User: I have a 92-residue minibinder aimed at a carboxypeptidase-like protein from Flavobacteriaceae.
Target, possibly a single domain: MRFKTAFFISYFFCIFSVFGQRTLKGKTIDQFLENAIGITIFDKDTIKIGQSDLDGYFEIKLPKETDKLIFAGVGYEWATITVPKECENLEIILFLASTYDFMSPRKVDRLRKKEFEKLPELRSQAFQKGIFETEKPCLIRKFESYKPK
Starting design: MEVYLNGKLVLTADKNAKLVKFKKDDIEINIPSDLQTKEVLVRIKYKGKVYKVLLNLDTGEIMALRPDSAIFDKDKQILDIIVKGQTIKIKF

Modelled complex:
């Protein structure tokens, strides 16, 4: 009876993990539509859950309740992505981090926001070139200010 | 950091530099670095094409997009890249 009880607990745990997971896949590129290689994907607790390959592709498994991901890599601005439950394909454009030497924080954010506002056009170009599979993203992404306060 | 192009020293930068840039003729080299993770991305644009080498200086892990060769000597801290006859050497 004790051995059977341990077996049922293990079996139940495996079933719960399968029902509580989702698979997300997608691609990371930069604003020049070149593959963004080796981009690390973190969950909300900053735990690494995946990484993009040489072709910019990734595939990750995460709990279904997870709705926030962070895409990060050397030379790129962080991208915080909200992932609705029915979003299964994440096509991410990362912006190269610039040094804004001798510029005010307000000017830096203004320049960064101008680049961020190009996202719809960049996605359209990536779609037309066959780099992205979709033109309209299912993910949610907002401009993130650098200004400390 | 020292950057050599075709055997000639073209740039010297502080080892703590977050971004190193060099441009001459039809070659452009950008080298962002993260001092905490020890990761370096060498981005090379040559004749309209982009080449990338992602490197961890501590582990020697390397990913190379499109260069003809990318070899890291972890003990000497030297990265050698070949792009269409151009030789880029970086001493960290």
């Amino acid at each position: 009876m004790r051995f059977k009880t341990a077996f049922f607990i293990s079996y139940f745990f495996c079933i719960f993990s399968v029902f509580g997971q989702r698979t997300l896949k997608g691609k990371t590129i930069d604003q020049f539509l070149e593959n963004a290689i080796g981009i690390t994907i973190f969950d909300k607790d900053t735990i690494k859950i995946g990484q993009s390959d040489l072709d910019g592709y990734f595939e990750i498994k995460l709990p279904k309740e997870t709705d926030k991901l962070i895409f990060a890599g050397v030379g790129y601005e962080w991208a915080t992505i909200t992932v609705p439950k029915e979003c299964e394909n994440l096509e991410i454009i990362l912006f190269l981090a610039s040094t804004y030497d001798f510029m005010s924080p307000r000017k830096v954010d203004r320049l960064r926001k101008k680049e961020f506002e190009k996202l719809p056009e960049l996605r359209s170009q990536a779609f037309q070139k066959g780099i992205f599979e979709t033109e309209k993203p299912c993910l949610i992404r907002k401009f993130e200010s650098y200004k400390p306060k | 950091m020292e950057v050599y192009l075709n055997g000639k020293l073209v740039l010297t930068a502080d080892k703590n530099a977050k971004l190193v840039k060099f441009k001459k003729d039809d070659i452009e080299i950008n080298i962002p670095s993260d001092l905490q993770t020890k990761e370096v991305l060498v981005r090379i644009k040559y004749k309209g094409k982009v080449y990338k080498v992602l490197l961890n200086l501590d582990t020697g892990e390397i990913m190379a997009l499109r260069p003809d060769s990318a070899i890291f000597d972890k003990d000497k801290q030297i990265l050698d890249i070949i792009v269409k006859g151009q030789t880029i050497k970086i001493k960290f």
How does it sit?

Model: The structures and binding changes I describe are all computed predictions, not measurements. The binder meets the target mainly through its strands. Its L54, M63 and L65 gather around target I37, with M63 also reaching target G38, D53 and L54. Binder D34 and E39 lie against target V74, while P32, L41 and L19 meet target G75, Y76 and T99, respectively. Binder K52 forms a salt bridge with target D30, and binder V50 and R66 contact target E34. This design is the first reference.

User: The first trial is E to D at position 39 with T to K at position 87. Binder E39 touches target V74; T87 has no lasting contact. Is predicted binding better or worse?

Model: Neither, it's about the same, so the reference stays. D39 still meets target V74 and K87 stays off the interface. A shorter acid seems to serve equally well.

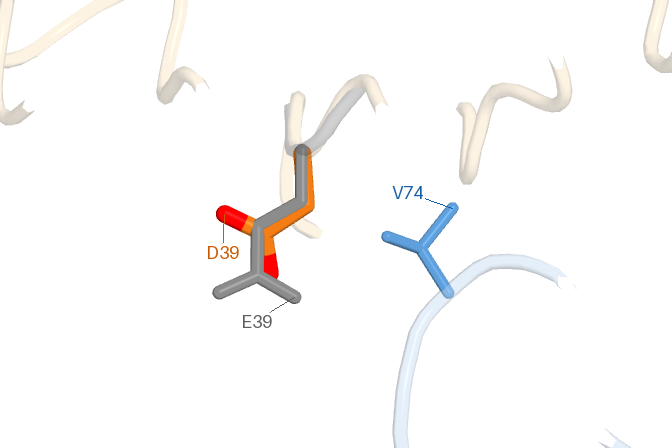
E to D at position 39 beside target V74, with the old side chain gray, the new one orange and the target blue. In every panel, a dashed line is a polar contact in that particular model; the text follows the consensus of the predictions, so the two can differ.

User: Take E to I at position 39, by target V74, with R to K at position 66, where arginine pairs with target E34. True or false: predicted binding falls below the reference.

Model: True, by a wide margin. The variant has no reliable placement on the target, so I can't trace new contacts or blame either substitution alone.

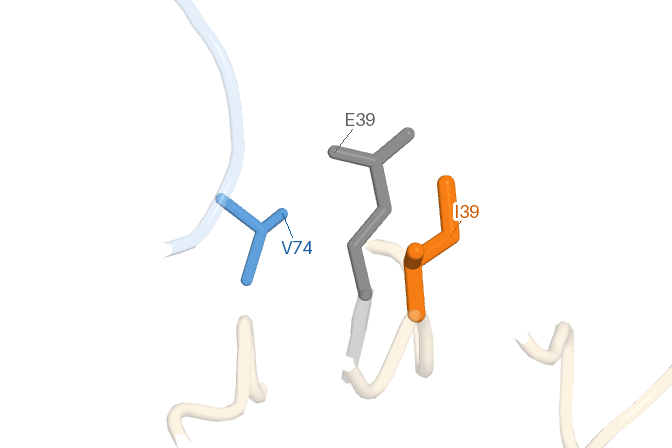
E to I at position 39, with target V74.

User: Does Q to E at position 36, a loop residue off the interface, plus E to D at position 39, by target V74, leave predicted binding unchanged?

Model: Yes, essentially, and the reference stands. E36 stays clear and D39 keeps target V74. Binder L19 loses target T99 at no apparent cost.

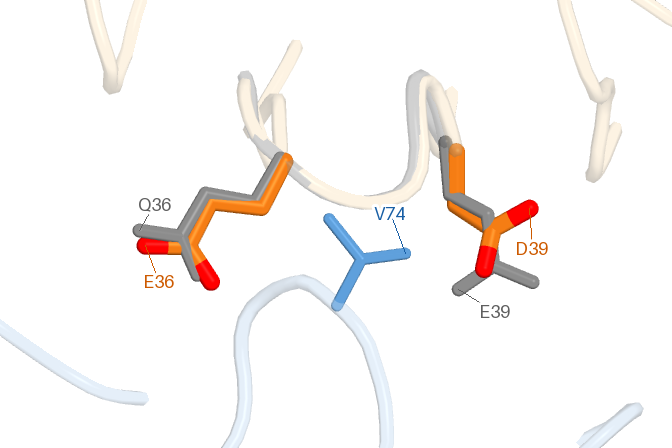
E to D at position 39 and Q to E at position 36, with target V74.

User: Next is E to R at position 39 with L to F at position 41. The old residues touch target V74 and Y76, respectively. Tell me whether that looks better or worse.

Model: Much worse in the prediction, with no trustworthy binding arrangement. Charge reversal or added bulk could be responsible, but this trial can't separate them.

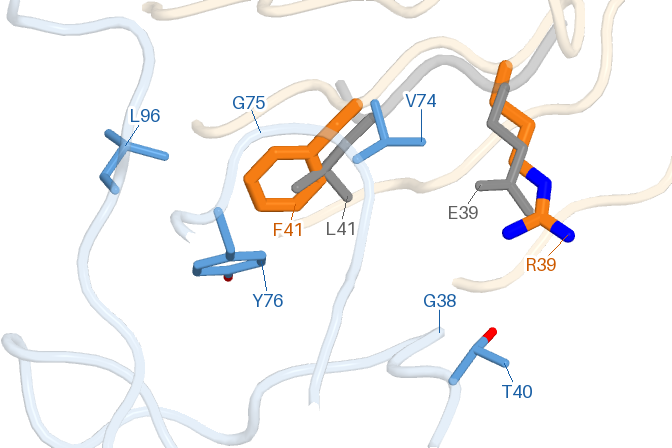
L to F at position 41 and E to R at position 39, near target V74, G75, Y76 and L96.

User: What would you expect from E to I at position 39, by target V74, with A to I at position 64, which grazes target L54?

Model: Probably much weaker binding, and the docking is uncertain. Both variants with I39 fare badly, which casts suspicion on it despite its hydrophobic neighbor, but each carries another substitution.

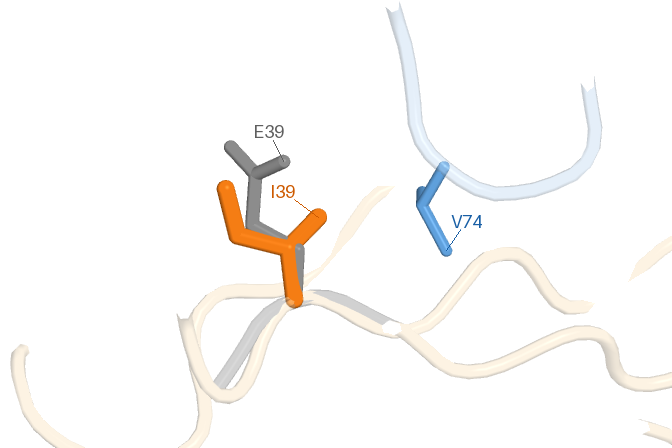
E to I at position 39, overlaid on the reference pose beside target V74.

User: Now E to D at position 39, by target V74, with K to Q at position 52. The lysine pairs with target D30 and hydrogen-bonds to target Y76 and the N35 backbone. Verdict?

Model: Strongly beneficial in the prediction, and this becomes the reference. D39 keeps target V74. Q52 retains only the backbone bond to target N35, while binder R43 picks up the salt bridge to target D30. Since D39 changes little in earlier pairings, Q52 is the likelier cause, though it isn't tested alone. A neutral amide may suit this spot by hydrogen-bonding without putting another positive charge near R43.

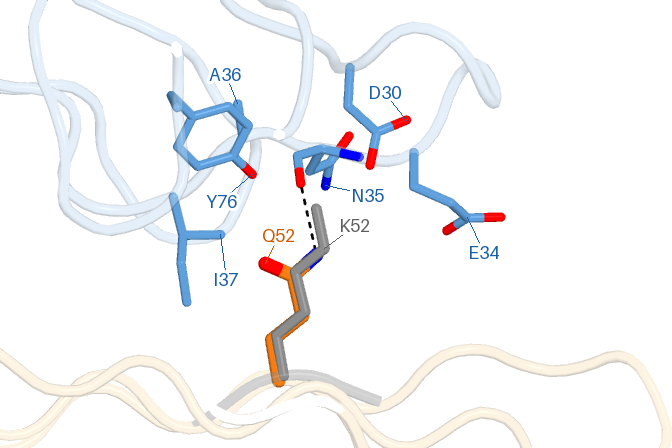
K to Q at position 52, among target D30, E34, N35, I37 and Y76.

User: I'm considering A to H at position 64, where alanine just brushes target L54. Better or worse than the new reference?

Model: Worse; predicted binding drops, so A64 stays. Histidine also only skims target L54, and the contacts don't explain the loss.

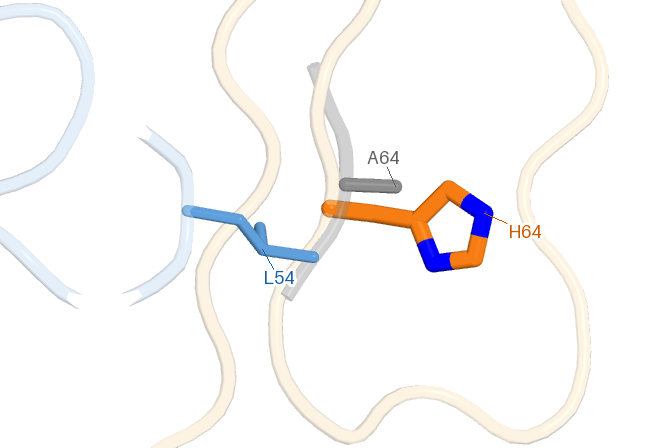
A to H at position 64, next to target L54.

User: Binder L54 rests on target I37 and G38. True or false: L to Y at position 54 lowers predicted binding.

Model: True, so leucine stays. Tyrosine touches the same residues, but the surroundings shift. Binder L19, D34 and M63 lose target T99, V74 and L54, respectively, while binder P32 gains target V74 and L65 gains target L54. The ring may be too bulky to preserve the fit.

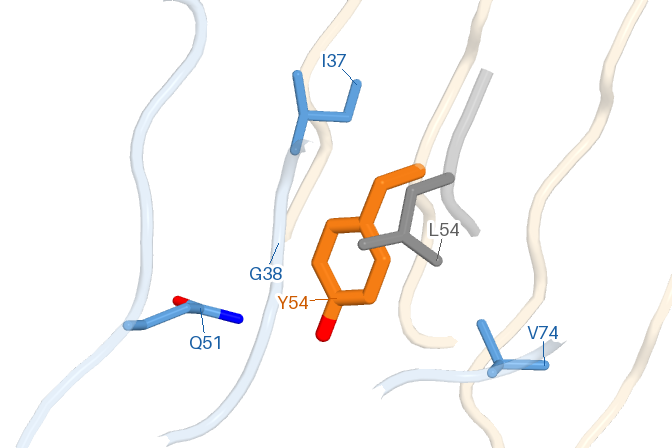
L to Y at position 54, near target I37, G38, Q51 and V74.

User: Binder P32 sits against target G75. Does P to W at position 32 leave predicted binding unchanged?

Model: No, it goes up, and this is the new reference, carrying W32, D39 and Q52. Tryptophan spreads over target V74, G75 and L96 and hydrogen-bonds to the target A97 backbone. Binder L41 regains target Y76, while R43 leaves target L96. The indole probably helps by covering nonpolar surface that proline can't reach, while also offering a hydrogen-bond donor.

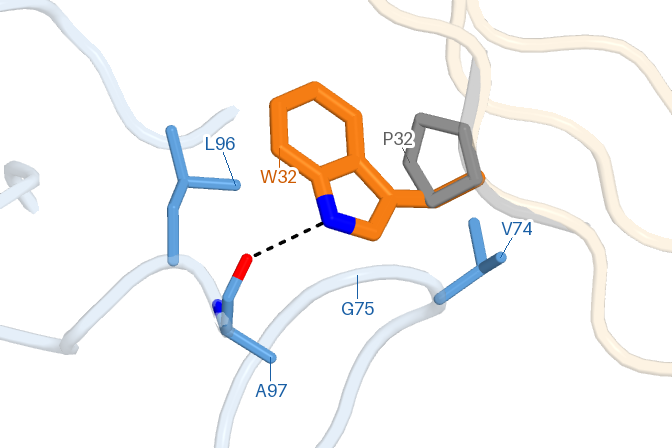
P to W at position 32, with target V74, G75, L96 and A97.

User: Try Q to K at position 52 with R to E at position 66. Q52 bonds to the target N35 backbone, and R66 pairs with target E34. Better or worse?

Model: Worse, as modelled, so neither is kept. K52 holds the backbone bond and forms salt bridges with target D30 and E34, and binder R43 also pairs with E34. E66 makes no lasting contact. An acid near target E34 may be repelled, or lysine may suit position 52 less well. Either way, added salt bridges don't guarantee a gain.

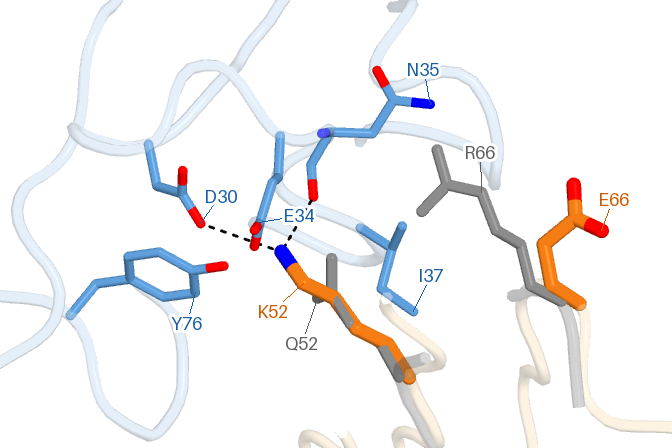
Q to K at position 52 and R to E at position 66, with target D30, E34, N35, I37 and Y76.

User: What do you expect from L to Y at position 54 plus L to Y at position 65? Both binder leucines touch target I37, and the first also touches G38.

Model: Probably a large weakening. Y54 trades target G38 for V74, and Y65 adds target N35. Binder L41 and Q52 move onto target I37, but M63 loses target I37 and G38, and W32 loses target V74. The rings seem to crowd this cluster, though their shares of the loss are unclear.

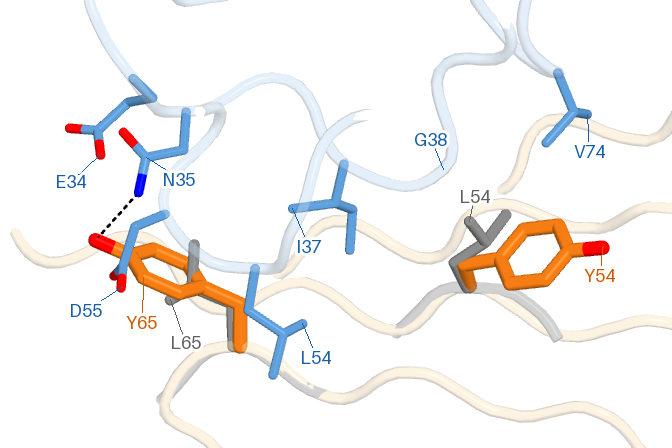
L to Y at positions 54 and 65, around target N35, I37, G38 and V74.

User: Verdict on L to V at position 19 with M to S at position 63? L19 lies on target S98 and T99, and M63 spans target I37, G38, D53 and L54.

Model: Predicted to be detrimental, so the reference holds. V19 hardly reaches its old partners, and S63 only grazes target L54. Binder L41, L54 and L65 lose target Y76, G38 and I37, respectively. The shorter side chains probably leave gaps, but either could account for the drop.

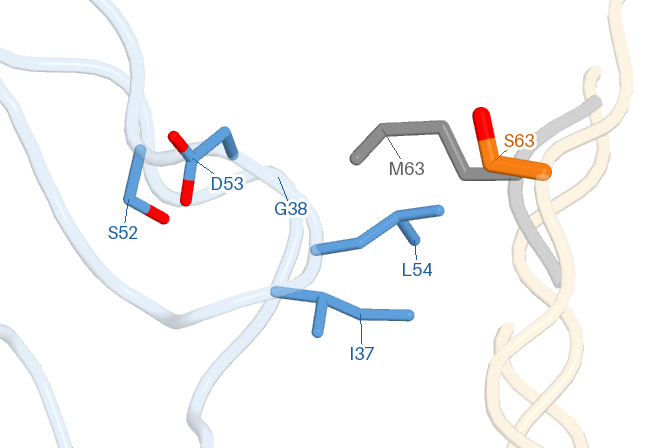
M to S at position 63, with target I37, G38, S52, D53 and L54.

User: I'm weighing L to F at position 54, the binder leucine on target I37 and G38. Better or worse?

Model: Far worse; predicted binding falls sharply. Phenylalanine keeps those contacts and adds target V74, so lost contacts don't explain it. Since tyrosine also hurts, I infer that a rigid ring fits poorly here.

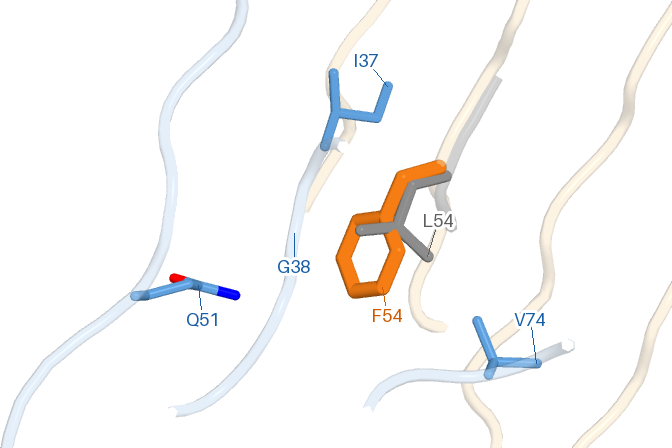
L to F at position 54, near target I37, G38, Q51 and V74.

User: Binder L65 leans on target I37. True or false: L to I at position 65 weakens predicted binding.

Model: True, and greatly, so L65 stays. Isoleucine touches target I37 and L54, but neighboring binder R66 loses its salt bridge to target E34. Branching closer to the backbone may shift the strand end and the loop that follows.

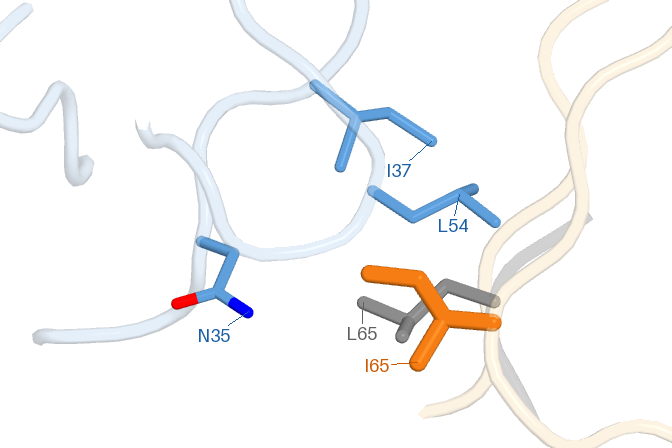
L to I at position 65, with target N35, I37 and L54.

User: Now L to Y at position 19, on target S98 and T99, with L to V at position 54, on target I37 and G38. Is predicted binding unchanged?

Model: Yes, about level, and the reference remains. Y19 keeps only target T99, and V54 only target I37. Binder W32 and D34 lose target V74, L41 loses target Y76, and R43 gains target L96. Position 54 may tolerate shrinking better than growing, though the substitutions could offset each other.

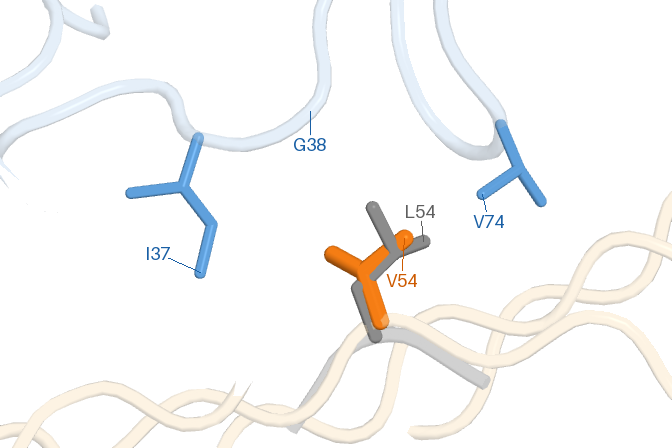
L to V at position 54, with target I37, G38 and V74.

User: Tell me how R to E at position 43 with R to N at position 66 compares. In the reference, R43 lies against target F32 and R66 pairs with target E34.

Model: Much worse in the prediction, which finds no dependable pose. Removing both positive charges and adding an acid near target D30 and E34 plausibly spoils the charge match, but neither substitution is isolated.

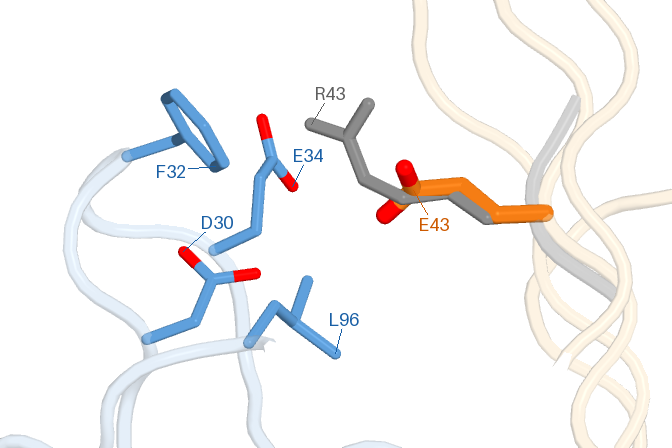
R to E at position 43, overlaid on the reference pose with target D30, F32, E34 and L96.

User: Binder D34 touches target V74. What would you expect D to N at position 34 to do to binding?

Model: Probably nothing, so D34 stays. The similarly shaped asparagine keeps that contact, suggesting the charge is dispensable here.

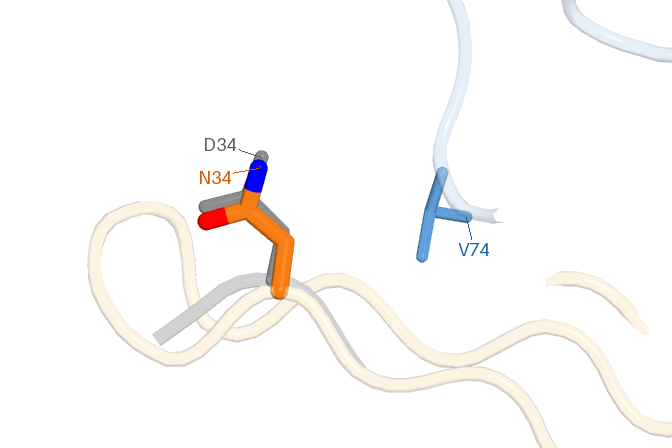
D to N at position 34, beside target V74.

User: Verdict on L to G at position 41, where leucine rests on target Y76?

Model: Detrimental in the prediction, so it isn't kept. Glycine loses target Y76 and only brushes V74. It probably leaves a hole and may also loosen the binder's strand.

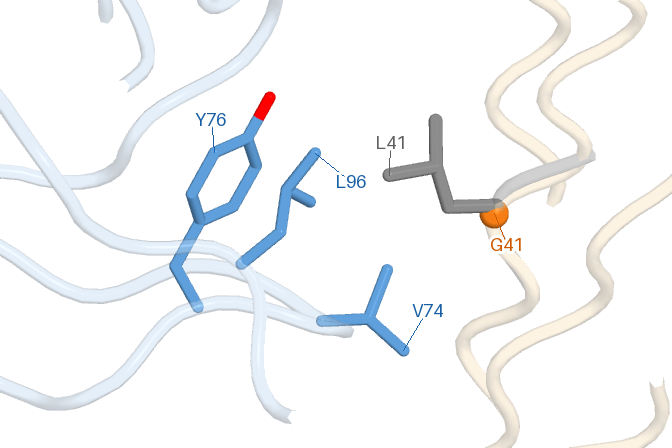
L to G at position 41, with target V74, Y76 and L96.

User: Which design is best overall, and what does this target want?

Model: The best carries P to W at position 32, E to D at position 39 and K to Q at position 52. It is predicted to bind far better than the start, with a confidently modelled interface.
Final design: MEVYLNGKLVLTADKNAKLVKFKKDDIEINIWSDLQTKDVLVRIKYKGKVYQVLLNLDTGEIMALRPDSAIFDKDKQILDIIVKGQTIKIKF

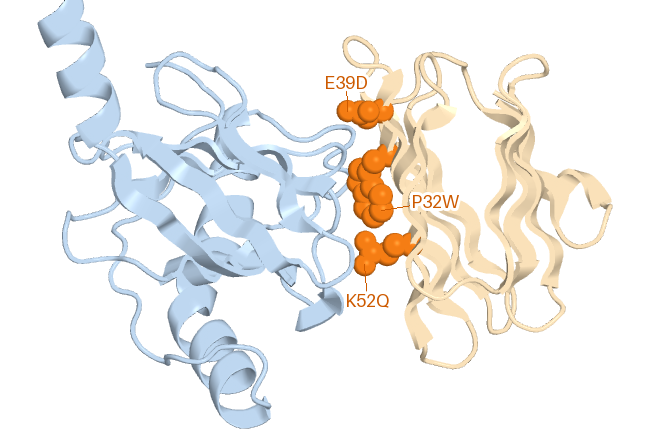
The final complex, with the target pale blue, the binder pale orange and the side chains that differ from the start as orange spheres.

The predictions favor tryptophan at binder position 32, covering target V74, G75 and L96 and bonding to the A97 backbone, with leucine at 41 against target Y76. Around target I37 and G38, they favor the binder's nonaromatic hydrophobic cluster of L54, M63 and L65. Shape matters there: avoid rings at 54 and isoleucine at 65, and keep neighboring position 64 small.

On the polar side, the favored design offers glutamine at 52 to the target N35 backbone and keeps arginines at 43 and 66 near target F32 and E34, although that evidence comes from paired substitutions. Beside target V74, binder position 34 accepts aspartate or asparagine and 39 accepts either acid, while variants with isoleucine or arginine at 39 fare badly. Throughout, the predictions favor side chains that fit the surface over those that merely add contacts.